Designing a minibinder for a bacterial nitroreductase

A surface that mixes charged side chains with exposed loops is an awkward thing to bind. Its polar groups are already comfortable in water, so a binder has to replace the interactions it displaces while fitting the local shape. That is the problem at this site on a putative NAD(P)H nitroreductase from Pseudomonadota. All structures and effects on binding here come from a structure prediction model and its assessment of the interface, not from measurement.

Target sequence: MEAMEALTKRVSGSVLIDPAPDELELHSILSAAIRAPDHGRLRPWRFTVVRGAARQRLGELMAAAYKRRHPDATPAQIDKERGKPLRAPLLLVVAAKVDEHSNIPVIEQVLSAGAAAQNVMVAAFALGFGCAWKTGDAAYDPEIKSAFDLAPTDAIDGFLYLGSNASPPAPSAPLDPSDHVVEWPDQAS

Starting binder, 67 residues: MSAYMYLLNKEDILTDLVEEGRISLDEAKIRANQIMEAVEKAGLSQDEKDTILVVYEEVMEAVKARQ

Predicted complex (target, then binder):
């Protein structure tokens, strides 16, 4: 797929079913991910692949995280959280391992991992897969971070859900970038 | 994928479509209700139905926020 086509047509996937990307396809997706700009060449990106029965394990961690933030949560609300990783055949957890002792600002390290996550989405789309980028309470939970060998100061940029689209994803309505673009004046007013 | 997970996912995606401007608010309501009709016919447990209802209510909140 042409690069401008992938960048301008990419949308979040539909219902995500098997097959997930195979080992070669996942390698291609991750090869694209690490092309993210990386100030200071810190390589802050951390990728964890979650599939098979490991998705149930992550689901229990997500349910526990939700209970800690929502003590009044109903059983149905907790079961919704528990089931989240089962919604796709593969998840890719994208995180920034932050070096606080670097002169590179923390936000730039997190942005580098975020750029890597976006590259995953574009590459998956170009290969004919669906992808959805989710966060929720789980992305900010210290126990979930610890389960992924992350410190509290590290960031989970997202849980990227990967699979085949069960139906063609709906296209996005065109957006006009001019709503968010201004020319900076060459003179103060 | 089980019928439960499929119907749950179909409902959940409607929130994304509403938030991303990929579906009209009226069509989102219609589809959300059609999925709940299918849930009643699918032979699901009450716990499974209750979980999908949580997701349905989130779709309806996303619609309400954009009126």
């Amino acid at each position: 797929m042409e690069a401008m086509e992938a960048l301008t047509k990419r949308v979040s996937g539909s219902v995500l079913i098997d097959p997930a990307p195979d080992e070669l396809e996942l390698h291609s997706i991750l090869s694209a991910a690490i092309r993210a700009p990386d100030h200071g060449r810190l390589r802050p990106w951390r990728f964890t692949v979650v599939r098979g029965a490991a998705r149930q394990r992550l689901g229990e961690l997500m349910a526990a995280a939700y209970k800690r933030r929502h003590p009044d949560a109903t059983p149905a609300q907790i079961d919704k959280e528990r089931g989240k990783p089962l919604r796709a055949p593969l998840l890719l957890v994208v995180a920034a391992k932050v070096d606080e002792h670097s002169n590179i600002p923390v936000i730039e390290q997190v942005l580098s991992a975020g750029a890597a996550a976006q590259n995953v989405m574009v590459a998956a789309f170009a290969l004919g897969f669906g992808c959805a980028w989710k966060t929720g309470d789980a992305a900010y939970d210290p126990e979930i971070k610890s389960a992924f060998d992350l410190a509290p100061t590290d960031a989970i940029d997202g849980f990227l859900y990967l699979g085949s689209n069960a139906s063609p994803p709906a296209p996005s309505a065109p957006l006009d970038p001019s709503d968010h673009v201004v020319e900076w004046p060459d003179q103060a007013s | 994928m089980s019928a439960y997970m499929y119907l749950l996912n179909k409902e959940d995606i409607l929130t994304d479509l509403v938030e991303e401007g990929r579906i009209s608010l009226d069509e989102a309501k219609i589809r959300a209700n059609q999925i709940m009709e299918a849930v009643e016919k699918a032979g699901l447990s009450q716990d499974e139905k209750d979980t999908i209802l949580v997701v349905y209510e989130e779709v309806m909140e996303a619609v309400k926020a954009r009126q």

The binder's first helix runs past target residues S14, V15, L86, R87 and K134. The loop after it reaches target S12, A170 and S172, and its third helix meets the target helix carrying A76 to K80. Each candidate is compared with the parent sequence, the best design up to that point. Mutations always refer to the binder.

1. D16K/R22Q changes two charged residues. Binder D16 forms a salt bridge with target K134, while binder R22 hydrogen-bonds to the target backbone at S12 and A170 and rests against A170 and S172. Predicted affinity falls sharply, and the parent sequence stays. The model cannot place this candidate reliably. Lysine may repel target K134, and glutamine may be too short to span both loops, but the effects cannot be separated.

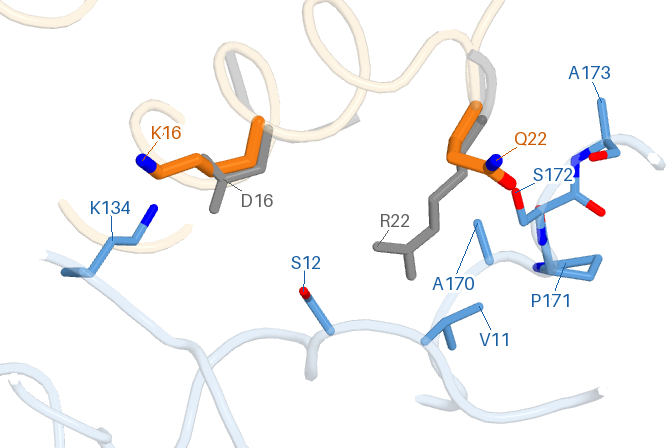
D16K/R22Q laid onto the parent's pose, with old side chains gray, new ones orange and target residues, including S12, K134 and A170, blue. Only one of the repeated predictions is pictured each time, with dashes for its possible hydrogen bonds; the text follows the consensus of the predictions, so the two can differ.

2. L17E/E20Q alters the first helix where L17 grazes target A170 and E20 brushes target S12 and S172. The candidate ranks worse and is dropped. Neither new residue holds a contact, and binder R22 loses its hydrogen bond to the target's S12 backbone. These peripheral positions may help to orient the arginine.

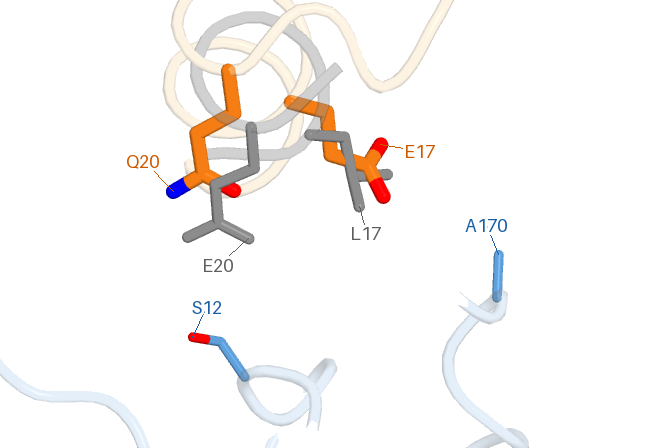
L17E/E20Q beside target S12 and A170.

3. In K10Q/I13V, the original lysine only skims target V15, while the isoleucine sits against target S14 and V15. The pair is predicted to strengthen binding and enters the parent sequence. Q10 and V13 touch the same residues as their predecessors, so the contacts do not explain the gain. A smaller branched side chain might fit better, or shedding a positive charge might suit this basic site.

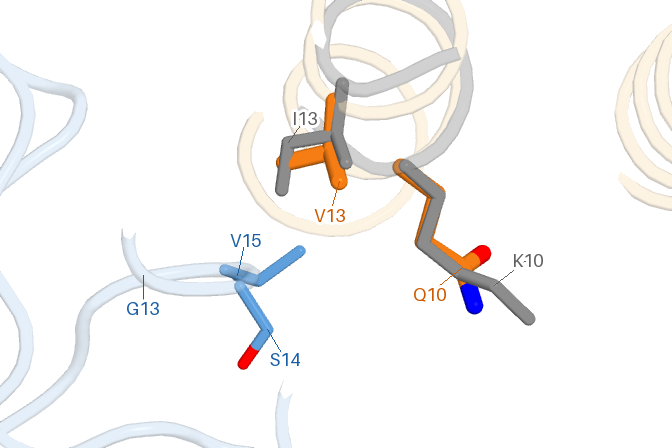
K10Q/I13V with target G13, S14 and V15.

4. N9Y/G21L enlarges two residues. Binder N9 lies against target V15 and R87 and hydrogen-bonds to the R87 backbone, while G21, in the binder's loop, has a faint contact with target A173. This candidate ranks far worse and is discarded. No dependable binding mode emerges. Tyrosine may be too bulky for the asparagine's place, or the loop may need glycine's flexibility.

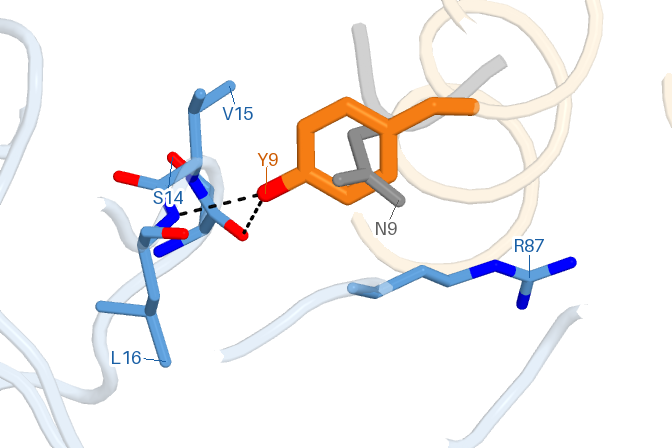
N9Y among target S14, V15, L16 and R87.

5. M1W/D16W replaces the methionine lying on target V15 and I17 and the aspartate paired with target K134. Predicted affinity falls, so neither mutation is kept. The binder adopts a different pose, with W1 against target R55, Q56 and L86, and W16 against target A132 and K134. The new packing apparently does not make up for the original arrangement and its salt bridge.

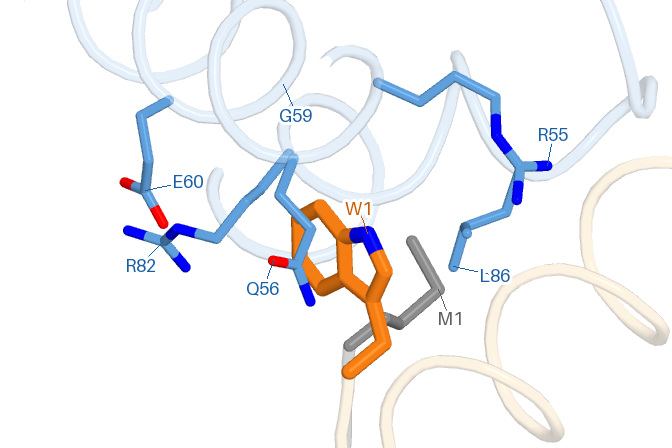
M1W near target R55, Q56 and L86, with the old binder laid onto the new pose.

6. M1L/M5F exchanges two methionines for other hydrophobic residues. M1 covers target V15 and I17, and M5 leans on target L86 and R87. The change is predicted to weaken binding greatly, and the parent sequence stands. L1 only grazes target I17, F5 retains just target L86, and binder N9 loses its hydrogen bond to the target's R87 backbone. Branched or ring-shaped side chains may follow this surface less easily than flexible, unbranched ones.

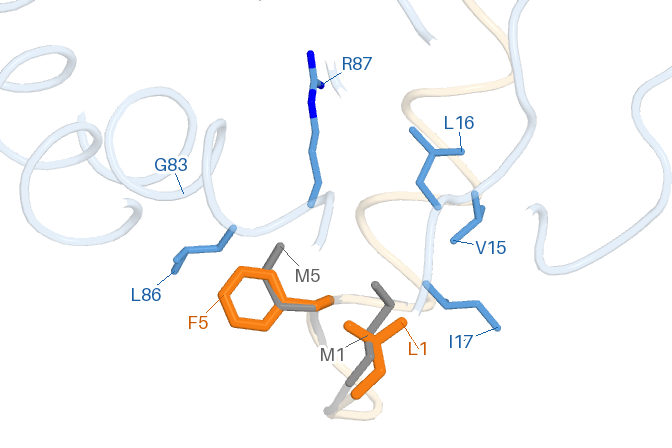
M1L/M5F with target V15, I17, L86 and R87.

7. G21D/R22D puts two acids into the binder's loop, where G21 brushes target A173. In the current parent, R22 lies against target V11, A170 and S172 and bonds to the backbone of S12 and A170. Predicted affinity falls steeply, and the candidate is set aside. The pose changes, leaving D21 without a stable partner and D22 with a backbone hydrogen bond to target S14. An aspartate side chain cannot donate hydrogen bonds to backbone carbonyls as arginine does, which probably contributes.

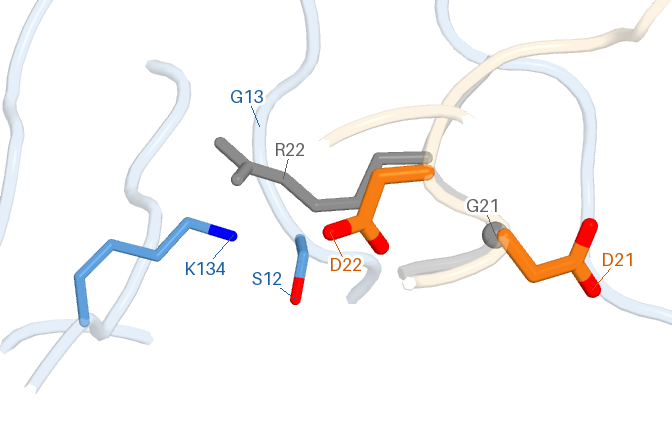
G21D/R22D near target S12, G13 and K134, with the old binder laid onto the new pose.

8. L17K/E20W replaces the leucine that skims target A170 and the glutamate that now hydrogen-bonds to target S12. The result ranks far worse and is not kept. Neither replacement engages the target, and binder R22 loses its packing with target V11 and A170 along with its bond to the S12 backbone. As in candidate 2, mutating these neighbours disturbs an unchanged arginine, suggesting that they support it.

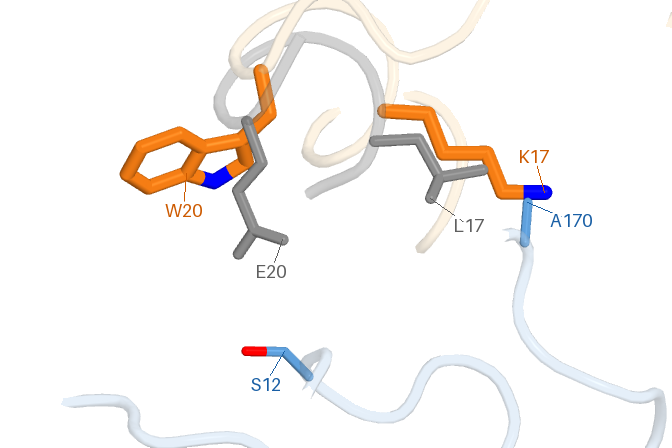
L17K/E20W beside target S12 and A170.

9. V13L/E58A affects both contacting helices. V13 nestles against target S14 and V15, while E58 lies along target K80 and forms a salt bridge with it. A large fall in predicted affinity leaves the parent sequence in place. The binder sits differently, with L13 against target R87 and A58 out of steady contact. Position 13 may prefer the beta-branched shape of valine or isoleucine, though the missing salt bridge could matter as much.

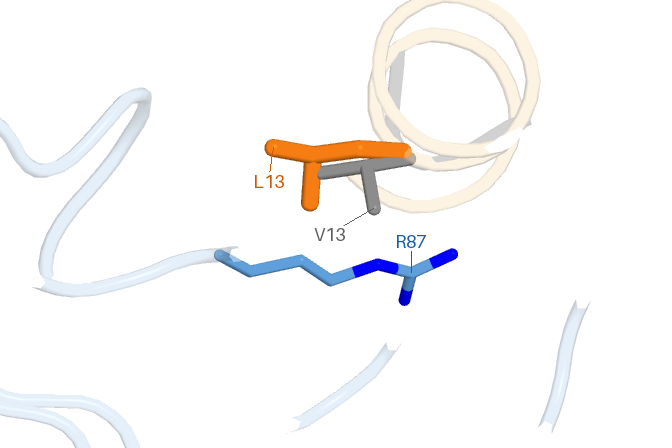
V13L and target R87, with the old binder laid onto the new pose.

10. L8A/R22N shortens L8, which lightly touches target R87, and R22, which links the target loops around S12 and A170. These mutations are predicted to weaken binding substantially and are dropped. A8 has no lasting contact, and N22 makes only a hydrogen bond to target S172. Binder V54 gains packing against target K80, but that probably cannot offset asparagine's shorter reach.

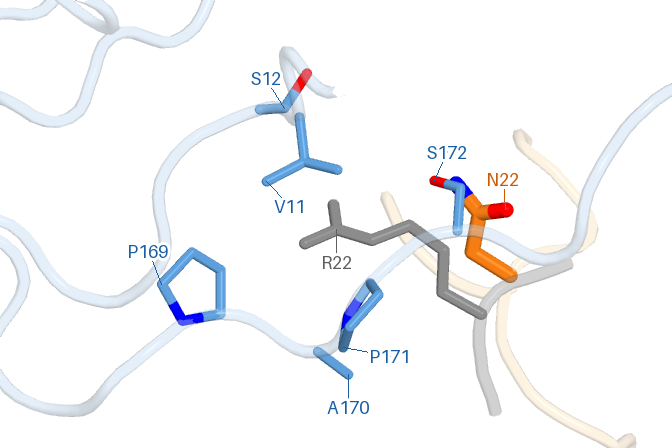
R22N with target V11, S12, A170 and S172.

11. R22H/V55K replaces the same loop-spanning arginine, together with the third-helix valine that rests on target K80. The candidate ranks far worse, so the parent sequence is unchanged. Its placement is too uncertain for contacts to be read. Histidine lacks arginine's length and dependable charge, and a lysine facing target K80 invites repulsion, so either could be responsible.

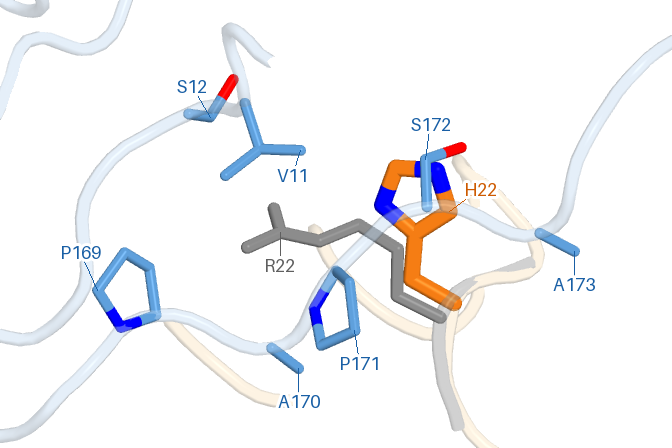
R22H laid onto the parent's pose, near target V11, S12, A170 and S172.

12. M5Q/E11M changes the methionine against target L86 and R87, plus a glutamate with no regular target partner. Predicted affinity rises, and this becomes the parent sequence. Q5 packs against target L86 alone and M11 makes no stable contact, so the interface offers no clear explanation. Glutamine does keep methionine's flexible, unbranched start to the side chain, which may suit this position better than the phenylalanine of candidate 6.

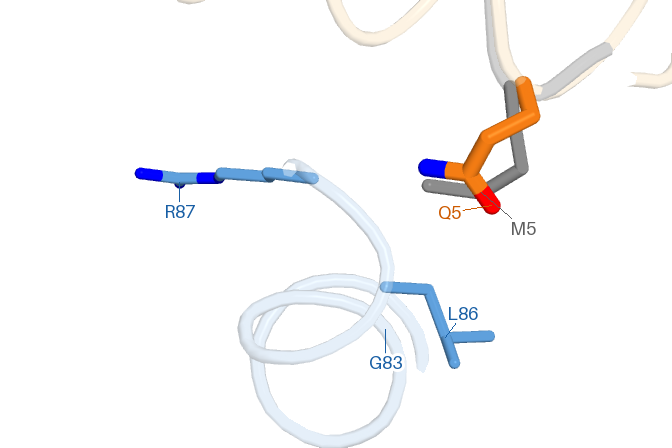
M5Q beside target G83, L86 and R87.

13. Y4K/V55A swaps a tyrosine that has no consistent target contact and trims the valine on target K80. The candidate ranks better, and both mutations are carried forward. K4 forms a salt bridge with target D79, and A55 still touches target K80, now joined by binder L8. Binder D12 switches its salt bridge from target R87 to K80, binder D16 gains one with target R87, and binder M1 loses its packing on target I17. The added charge pair and smaller side chain may together let the helices settle into a fuller electrostatic network.

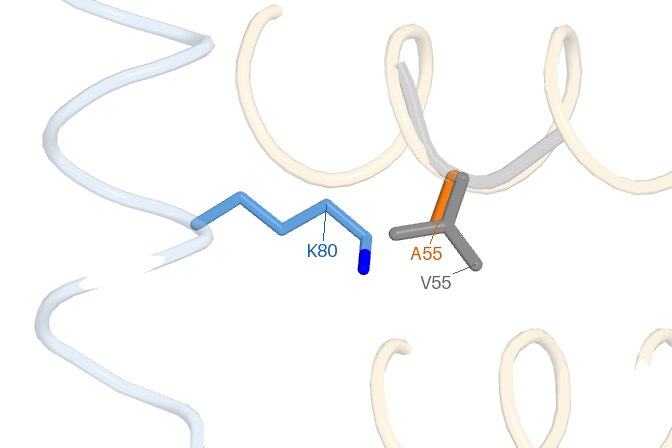
V55A next to target K80.

14. E20D/E58R shortens the glutamate that now just grazes target S12 and reverses the charge of the one paired with target K80. Binding is predicted to weaken sharply, and the parent sequence is retained. The model finds no convincing pose. Placing arginine opposite target K80 is a likely cause, although a shorter residue at position 20 could also unsettle the binder's loop.

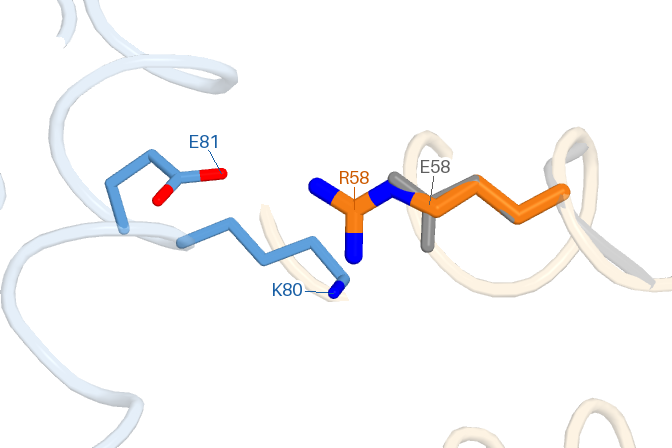
E58R laid onto the parent's pose, with target K80 and E81.

15. K4Y/R22L restores tyrosine in place of the lysine paired with target D79, and substitutes leucine for the arginine bonded to target S12 and A170. Predicted affinity falls, and neither mutation is adopted. Y4 holds no contact, and L22 rests only on target S172. Binder T51 loses its hydrogen bond and packing with target D79, and binder E58 its packing with target K80. Binder M1 regains target I17 and binder N9 bonds to the target's R87 backbone, but these seem a poor trade for the lost polar interactions.

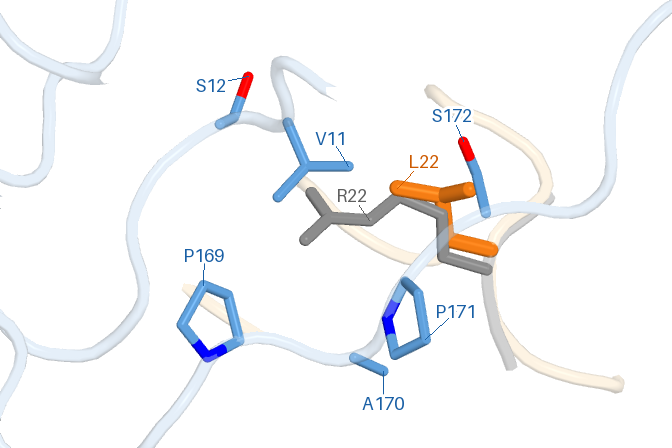
R22L with target V11, S12, A170 and S172.

The best design overall is candidate 13. It carries Y4K/M5Q/K10Q/E11M/I13V/V55A and ranks far better than the starting binder, with a confidently predicted interface.

Final sequence: MSAKQYLLNQMDVLTDLVEEGRISLDEAKIRANQIMEAVEKAGLSQDEKDTILVAYEEVMEAVKARQ

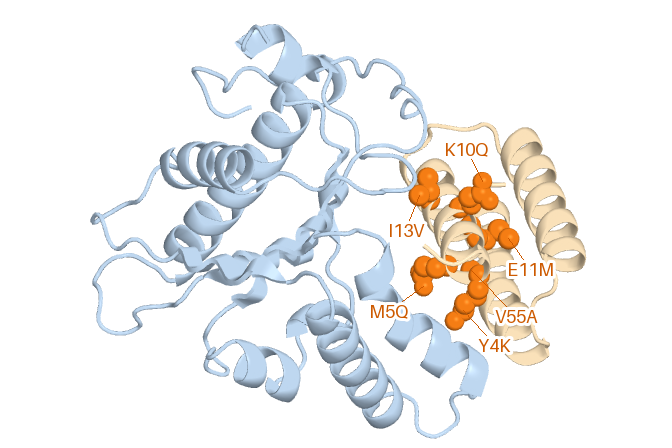
The whole final complex, with the target pale blue, the binder pale orange and side chains that differ from the start shown as orange spheres.

What does this target want from a binder? Every candidate changes two residues, so preferences at single positions remain inferences. The predictions favor matched charges: binder D12 and E58 facing target K80, binder D16 between target R87 and K134, and binder K4 opposite target D79, which also hydrogen-bonds to binder T51. They also favor arginine at binder position 22, long enough to bond to the target backbone at both S12 and A170, with binder L17 and E20 kept nearby.

For packing, the predictions mostly favor modest side chains. Binder V13 and N9 join Y6 around target V15, a flexible Q5 lies on target L86, and binder V54 and A55 fit against the target helix at K80. They argue against replacing the binder's R22 or its supporting neighbours, putting positive charges at binder positions 16, 55 or 58, and adding large aromatic rings at positions 1, 5, 9, 16 or 20.